# Reading a nanobody interface on riboflavin synthase

An arginine on a helix near the C terminus of riboflavin synthase from Halobacteria stands out at this site: in the starting model it meets the nanobody binder through hydrogen bonds, a salt bridge and side-chain packing. Every structure here is predicted, and every effect on binding is a computed judgment of the modelled interface, not a measurement.

Target sequence: MFTGIVEATGEVVSIEDADEGRRIEVAAPFSADLEGGQSVAISGACLTVEAFDAERFELFLSEETLERTYLDSIAVGDAVNLERALPADGRFDGHFVQGHVDGVGEVTHVEQVGDDWYFGFSLPDSLARYVVEKGSIAVDGISLTVADLRADEFTVAVIPATYDRTTLSEKSIGDPVHLEVDVVAKYVERLTEGYR

Starting nanobody: EVQLQASGGGLVQAGGSLRLSCAASGSDFNSYVMAWYRQSPGKERELVAKSFLILTHYADSVKGRFTISNDAAKNTVDLQMNSLKPEDTAVYYCNADNLNVPVDSGGEGEVWGQGTQVTVSS

A model of the two together, with the target as the first chain:
Amino acid sequence: MFTGIVEATGEVVSIEDADEGRRIEVAAPFSADLEGGQSVAISGACLTVEAFDAERFELFLSEETLERTYLDSIAVGDAVNLERALPADGRFDGHFVQGHVDGVGEVTHVEQVGDDWYFGFSLPDSLARYVVEKGSIAVDGISLTVADLRADEFTVAVIPATYDRTTLSEKSIGDPVHLEVDVVAKYVERLTEGYR
Amino acid sequence: EVQLQASGGGLVQAGGSLRLSCAASGSDFNSYVMAWYRQSPGKERELVAKSFLILTHYADSVKGRFTISNDAAKNTVDLQMNSLKPEDTAVYYCNADNLNVPVDSGGEGEVWGQGTQVTVSS
Repeated sequence: MFTGIVEATGEVVSIEDADEGRRIEVAAPFSADLEGGQSVAISGACLTVEAFDAERFELFLSEETLERTYLDSIAVGDAVNLERALPADGRFDGHFVQGHVDGVGEVTHVEQVGDDWYFGFSLPDSLARYVVEKGSIAVDGISLTVADLRADEFTVAVIPATYDRTTLSEKSIGDPVHLEVDVVAKYVERLTEGYR
Repeated sequence: EVQLQASGGGLVQAGGSLRLSCAASGSDFNSYVMAWYRQSPGKERELVAKSFLILTHYADSVKGRFTISNDAAKNTVDLQMNSLKPEDTAVYYCNADNLNVPVDSGGEGEVWGQGTQVTVSS
């Protein structure tokens, strides 16, 4: 379980294809503090640490993960957002984030107004029913609040701390982002389906 | 994929109580809506209660008498059934519904436990 409060960015330092997926290594500032079998969100995708040392850790990307995310297109040198799974006594800021990527959107707008940044993202049709103005959404594992909402796009306001701490500072129009909708909206949908 | 084992059924007098337990194994428990359903002979299976995180929902016929609770640390979902009536007699089924599978996929995200018989005598 995650909160969408990104701890740090990491760098992809190794990619190795395998018969049933892909292994990557990520350099991270907290790598020495990891535990084998620990869950880490990589730009919002929950993955399991298989091995680590003081500087980097190794993850396996299943074929399903590669198909549902943009991680099949990452390259060595790419930055990723990092969040370790919430410990039992951890603080709960942000919102509940599973680390399940629901879809891939694209950056449609980037603008700085004063100190704050405004981003627009495309919104896949399959996700639109789960997104509301002032609701929560995770973008590349970042918990954000929807400012404006249209049928095919939403915007967020991003404070400097979040912009500087995350991969948002490296995104340009057309770049992909992972989207995870608020899981509470999926639960409400289950309550209202007549055949559930 | 999650596997479910239900237990705790039995025979009880009207006005009595039973506690059903469903143990889940396998996948991340926090991704599933856990539920109890029941089916009486000759009737369709009906929802009794649902649970997700701190959120709960009850059928009108059991509200105030039954309490669903989950324990993510133990991977269990329990149904406390109080003030039981003869009409509560049914086979009770535990269900897990994966929130990451679309609702219109023909039940692909659902897993069912084996039923446990609850009989309430008058």

Numbering is sequential along each chain and follows no antibody scheme, which makes that target arginine Arg190. Mutations always belong to the binder, whose binding loops are CDR1, CDR2 and CDR3. Each candidate is made from the best design so far and compared with it.

## Along the target helix

Problem: Following p.Val33Leu/p.Lys50Trp, how does predicted binding compare with that of the starting design?

Solution: It is far worse. Binder Val33 in CDR1 rests against target Tyr187, and binder Lys50 in CDR2 hydrogen-bonds to the backbone of target Arg190. The candidate cannot be placed reliably. Added bulk or loss of the lysine's hydrogen bond could be responsible, but the effects cannot be separated. The starting design stays.

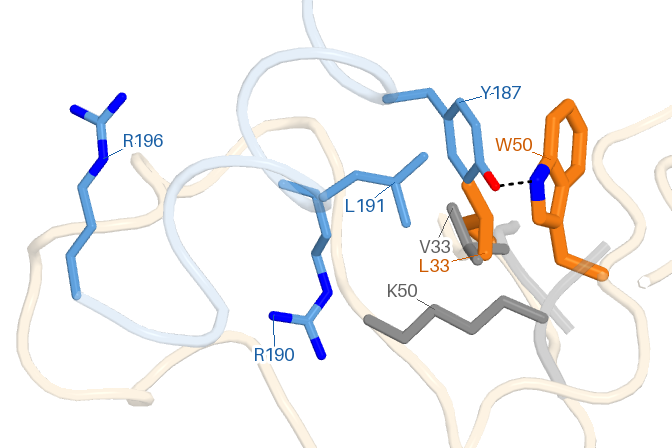
Close-up of p.Val33Leu/p.Lys50Trp, with old side chains in gray, new ones in orange, and target Tyr187, Arg190, Leu191 and Arg196 in blue. Throughout, dashed lines are the polar contacts of just the one model drawn; the discussion ignores those that don't recur across predictions.

Problem: Is p.Leu55Arg/p.Asn100Val predicted to gain affinity?

Solution: No, predicted affinity falls sharply, and both mutations are dropped. Binder Leu55 in CDR2 lies against target Val184 and Tyr187. In CDR3, binder Asn100 hydrogen-bonds to target Gln98 and Lys186 and touches His100. No dependable pose emerges afterward. Putting a charge on a hydrophobic patch and removing a hydrogen-bonding amide are both plausible costs.

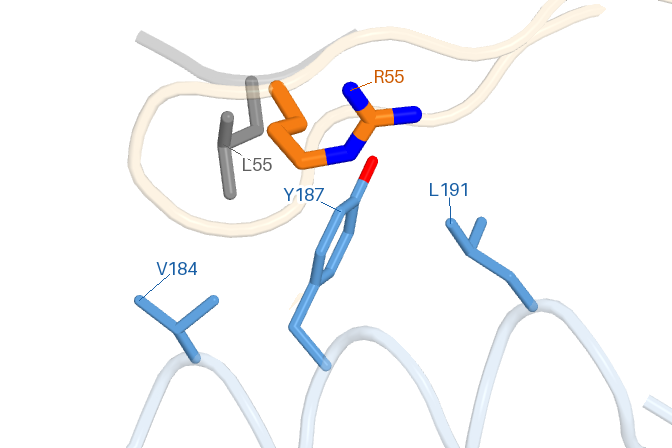
The p.Leu55Arg mutation, overlaid on the earlier pose, with target Val184, Tyr187 and Leu191.

Problem: In brief, what is the predicted effect of p.Asn30Leu/p.Leu99Phe on binding?

Solution: Strongly negative, so the pair is discarded. Binder Asn30 in CDR1 only grazes target Met1 and Phe96, whereas binder Leu99 in CDR3 nestles among target Val183, Lys186 and Arg190. The candidate's placement is uncertain. A phenyl ring may be too large for that space, though neither mutation is tested alone.

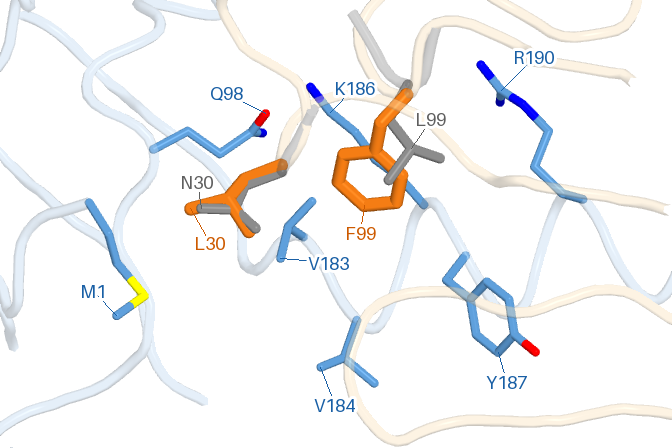
The p.Asn30Leu/p.Leu99Phe pair, overlaid on the earlier pose, with target residues including Met1, Val183, Lys186 and Arg190.

## CDR3 and the target's arginines

Problem: With p.Asp97Ala, is modelled binding tightened or loosened?

Solution: Loosened, by the look of the prediction. Binder Asp97 forms salt bridges with target Arg190 and Arg196, and the alanine candidate has no trustworthy pose. A methyl group cannot pair with either charge, which probably explains the loss. Aspartate stays.

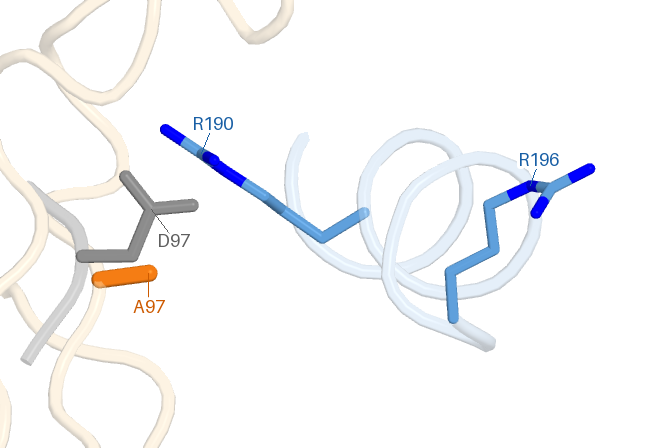
The p.Asp97Ala mutation beside target Arg190 and Arg196.

Problem: Is predicted binding better after p.Glu110Leu, or not?

Solution: Better, yes, in the model, and the mutation is carried forward. Binder Glu110 lies against target Arg196 and forms a salt bridge with it, while leucine only brushes it. Binder Asn100 also loses its hydrogen bond to target Gln98. These contacts do not explain the gain, but they caution against assuming that every modelled salt bridge is worth keeping.

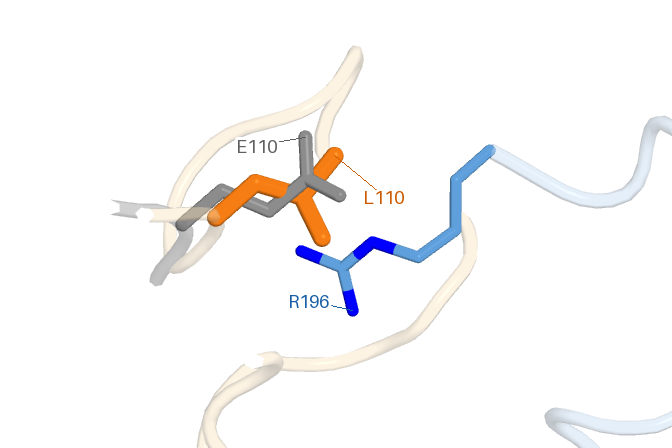
The p.Glu110Leu mutation beside target Arg196.

Problem: After p.Leu99Glu, is the nanobody expected to bind more or less avidly?

Solution: Much less avidly, the prediction says, so leucine stays. Binder Leu99 sits against target Lys186 and Arg190, and the glutamate candidate finds no reliable pose. Those target residues have positive tips but hydrocarbon stems. The position probably faces the stems, where a carboxylate would shed water without adequate compensation.

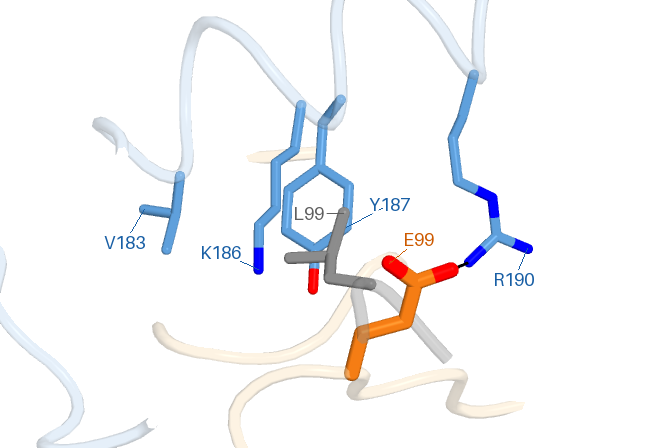
The p.Leu99Glu mutation among target Val183, Lys186, Tyr187 and Arg190.

Problem: Following p.Pro102Phe, how does predicted binding compare with that of the best design so far?

Solution: It is worse, and proline is retained. Binder Pro102 makes only glancing contact with target Arg190, and the candidate cannot be positioned with confidence. Proline restricts the backbone, so its value may lie in shaping CDR3.

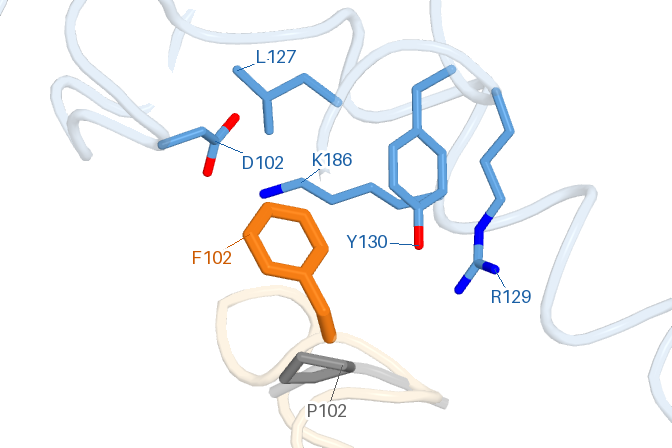
The p.Pro102Phe mutation with target Asp102, Leu127, Arg129, Tyr130 and Lys186.

## CDR1 and CDR3

Problem: Is p.Asp28Leu a predicted gain-of-affinity mutation?

Solution: No, computed affinity is about the same, and the mutation is not kept. Neither residue at this CDR1 position touches the target consistently. Nearby, binder Phe29 gains contact with target Met1, and target Gln98 trades a hydrogen bond with binder Ser31 for one with the backbone of binder Asn30. These shifts may roughly cancel.

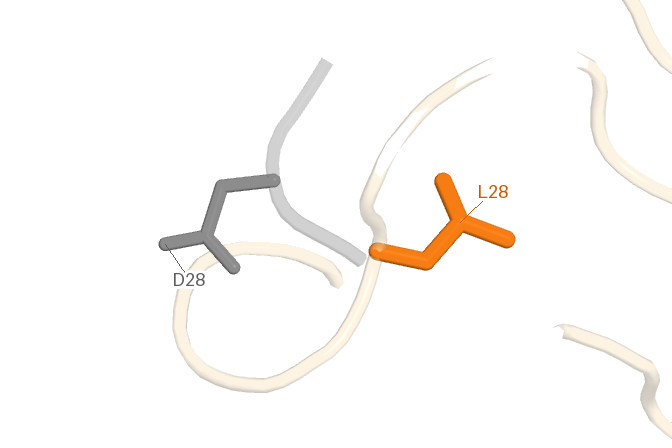
The p.Asp28Leu mutation, with the old binder overlaid on the new pose and no target residue close enough to draw.

Problem: What does p.Val33Pro do to predicted binding, in short?

Solution: The effect is strongly negative, so valine stays. Binder Val33 leans on target Tyr187, while the proline candidate has no credible placement. Proline lacks a backbone amide hydrogen and may distort the strand at the end of CDR1.

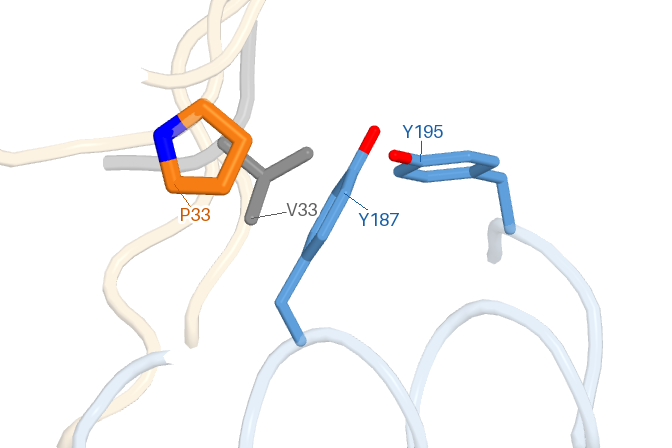
The p.Val33Pro mutation with target Tyr187 and Tyr195.

Problem: Does p.Gly109Ala tighten or loosen modelled binding?

Solution: It loosens it, and glycine is retained. Neither residue at this CDR3 position makes lasting contact with the target, although binder Ser31 loses its hydrogen bond to target Gln98. Local contacts offer no explanation; the loop may need a backbone shape that glycine adopts more easily.

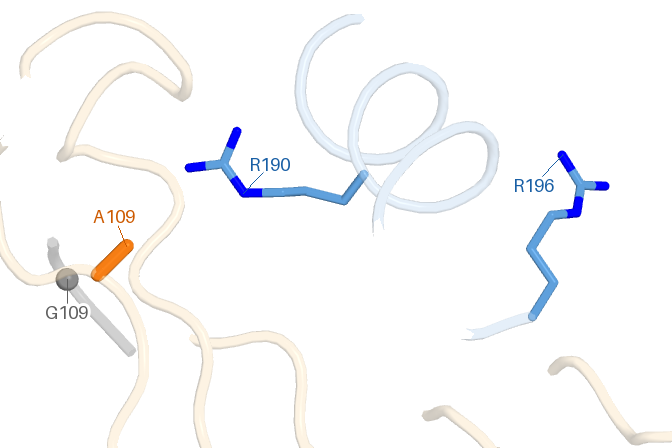
The p.Gly109Ala mutation with target Arg190 and Arg196.

Problem: Is binding predicted to be better after p.Val101Arg, or not?

Solution: No, it is predicted to be far worse, and valine stays. The backbone of binder Val101 in CDR3 hydrogen-bonds to target Arg190, and the candidate's pose is unresolved. Arginine could in principle keep a backbone bond, so repulsion from target Arg190 and Arg196, or simple crowding, is a plausible cause.

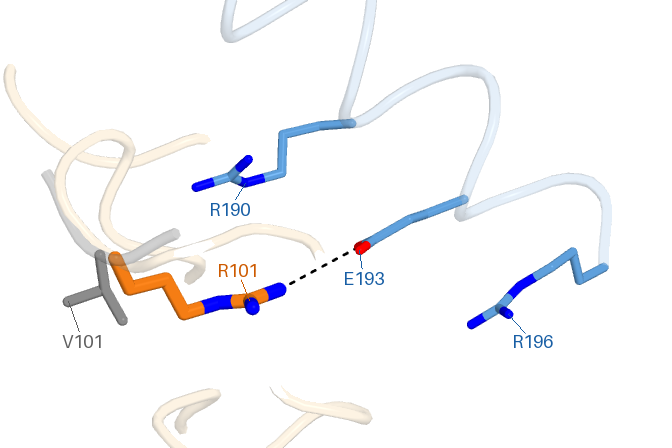
The p.Val101Arg mutation with target Arg190, Glu193 and Arg196.

## The hydrophobic patch and its edges

Problem: After p.Ile54Trp, does the modelled nanobody bind more or less avidly?

Solution: More avidly, by prediction, and the mutation joins p.Glu110Leu. Binder Ile54 in CDR2 has no persistent partner, whereas tryptophan reaches target Arg91. Elsewhere, binder framework residues Tyr37 and Trp112 gain contact with target Tyr195, and binder Val103 with target Arg196. The broad indole ring may help both by covering more surface and by adjusting how the binder sits.

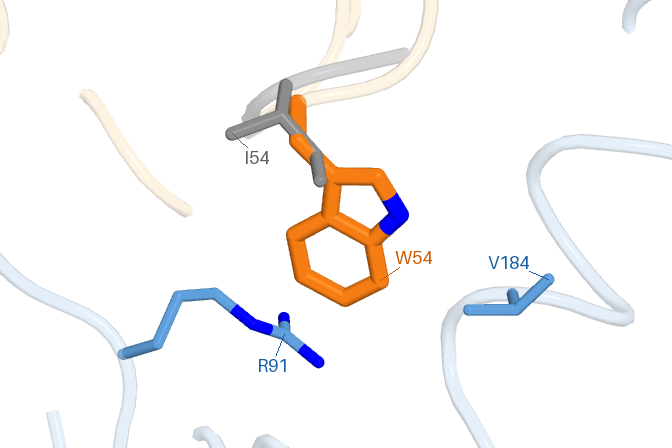
The p.Ile54Trp mutation with target Arg91 and Val184.

Problem: Following p.Phe52Gly, how does the candidate compare with the best design so far?

Solution: It is predicted to bind far worse and is set aside. Binder Phe52 in CDR2 covers target Val183 and Tyr187; with glycine, no convincing pose is found. Removing the ring probably leaves a gap at the hydrophobic patch and may also make the loop more flexible.

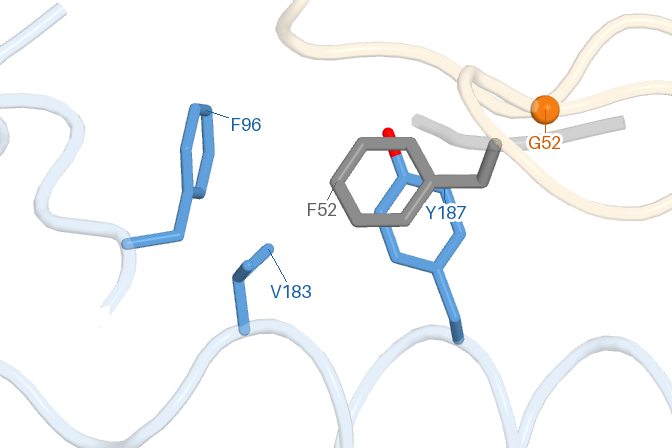
The p.Phe52Gly mutation with target Phe96, Val183 and Tyr187.

Problem: Does p.Ser31Ile/p.Leu99Ile bring a predicted gain of affinity?

Solution: Yes, computed affinity improves, and both mutations are carried forward. In CDR1, binder Ser31 hydrogen-bonds to target Gln98, which isoleucine merely skims. Binder Leu99 contacts target Lys186 and Arg190; isoleucine keeps both, adds target Val183 and Tyr187, and makes a backbone hydrogen bond to Arg190. Branching closer to the backbone may fit the helix better, but neither mutation can be credited alone.

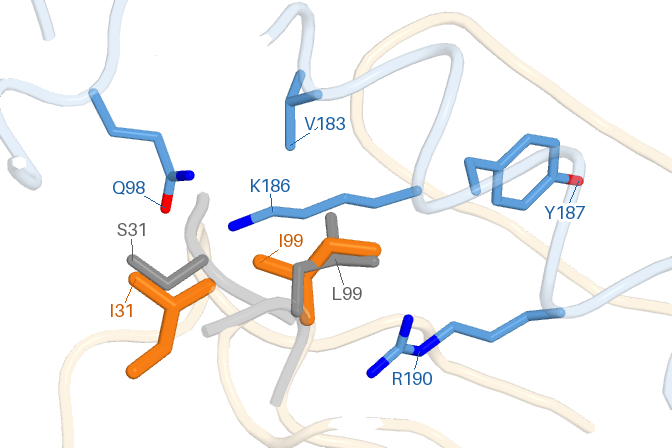
The p.Ser31Ile/p.Leu99Ile pair with target Gln98, Val183, Lys186, Tyr187 and Arg190.

Problem: Briefly, what is the computed effect of p.Leu53Trp/p.Pro102Tyr on binding?

Solution: Strongly negative, and neither mutation is kept. Binder Leu53 in CDR2 touches target Phe96, while tryptophan also reaches target Met1, Gln98 and Val183. Binder position 102 swaps a faint contact with target Arg196 for faint ones with Arg129 and Tyr130. The wider contacts do not explain the loss. Losing proline's rigidity would fit the p.Pro102Phe result, though the tryptophan may contribute too.

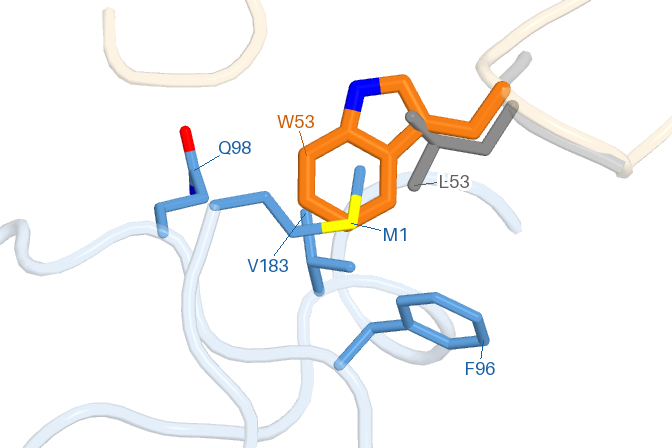
The p.Leu53Trp mutation with target Met1, Phe96, Gln98 and Val183.

## Around target Tyr187 and Arg196

Problem: With p.Thr56Glu, is predicted binding tightened or loosened?

Solution: Seemingly neither, so threonine stays. Both residues at this CDR2 position only just reach target Tyr187, suggesting that the new charge can remain in water. The backbone of binder Pro102 gains a hydrogen bond to target Arg196, without evident benefit.

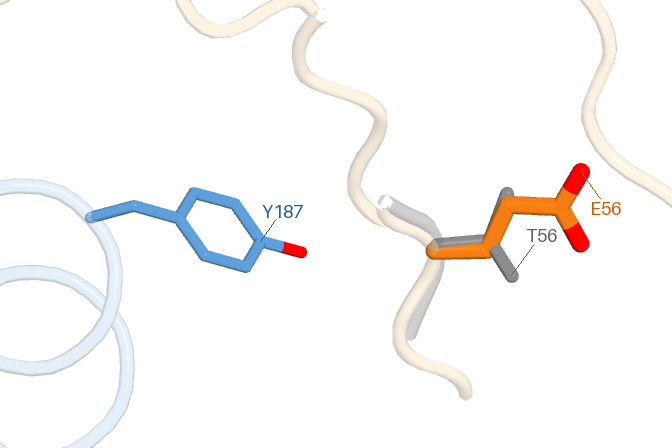
The p.Thr56Glu mutation beside target Tyr187.

Problem: Is modelled binding better after p.Val33Pro/p.Leu110Arg, or not?

Solution: No, it is far worse in the model, and the pair is dropped. Proline keeps valine's contact with target Tyr187. Binder Leu110 by now rests against target Arg196, whereas arginine finds no stable partner. The pose shifts: binder Ile31 gains target Phe96, but binder Trp54 loses it, binder Leu55 leaves target Val184, and binder Lys50 loses its hydrogen bond to target Arg190. Charge repulsion may contribute, yet p.Val33Pro is already very costly alone, so the arginine's share is unknown.

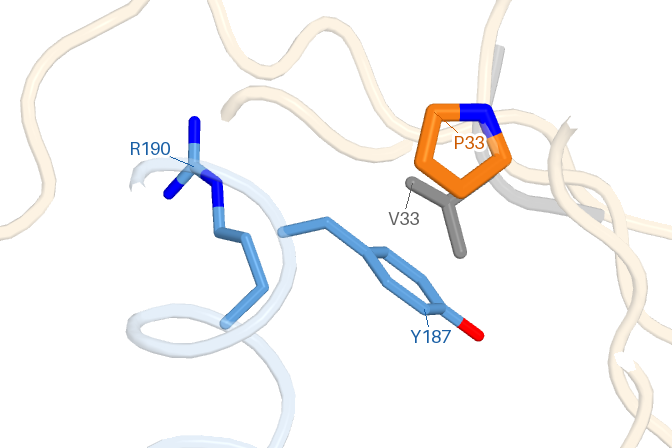
The p.Val33Pro mutation with target Tyr187 and Arg190.

Problem: After p.Leu110Phe, is binding expected to be more or less avid?

Solution: Apparently neither; predicted binding is about the same, and leucine stays. Both side chains lie against target Arg196, suggesting that either nonpolar surface serves and the ring adds little.

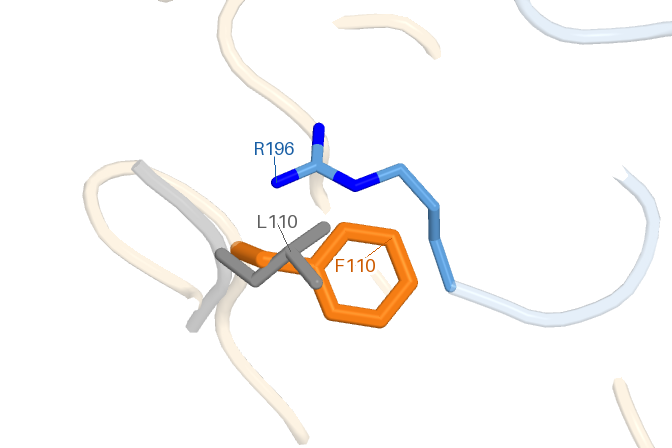
The p.Leu110Phe mutation beside target Arg196.

## The whole interface

The best design overall carries p.Ser31Ile/p.Ile54Trp/p.Leu99Ile/p.Glu110Leu. It is predicted to bind far better than the starting nanobody, with moderate confidence in the modelled interface.

Final sequence: EVQLQASGGGLVQAGGSLRLSCAASGSDFNIYVMAWYRQSPGKERELVAKSFLWLTHYADSVKGRFTISNDAAKNTVDLQMNSLKPEDTAVYYCNADNINVPVDSGGEGLVWGQGTQVTVSS

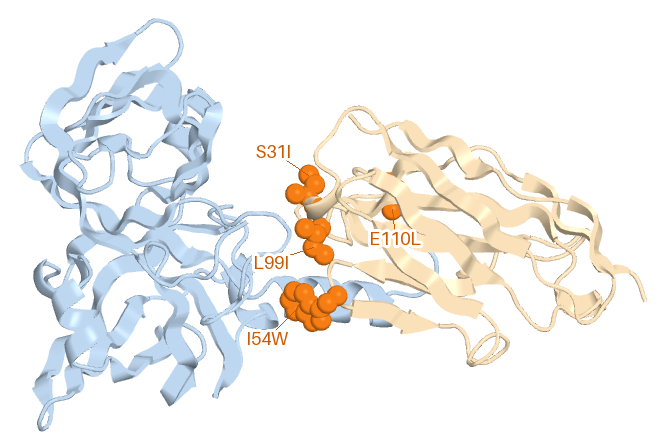
The final complex, with the target in pale blue, the binder in pale orange, and side chains that differ from the start as orange spheres.

The predictions favor a binder that surrounds target Arg190. Binder Asp97 supplies a negative charge, Lys50 bonds to the arginine's backbone, and binder Asn98, Ile99 and Val101 offer hydrogen bonds from their own backbones. Binder position 99 appears to suit a medium-sized aliphatic side chain, while neighboring Asn100 provides a polar partner for target Gln98 and Lys186.

They also favor nonpolar cover over target Phe96, Val183, Val184 and Tyr187, provided by binder Val33, Phe52, Leu53, Trp54 and Leu55. In the final model, that tryptophan lies against target Phe96 and Val184. At the target's C terminus, binder Tyr37, Arg45 and Trp112 meet target Tyr195, and leucine or phenylalanine at binder position 110 suits target Arg196.

On the binder, the predictions argue against glutamate at 99, arginine at 101, proline at 33, and trimming away the side chains of Phe52 or Asp97. They also favor keeping Pro102 and Gly109, which make little or no contact with the target but may hold CDR3 in the shape this site needs.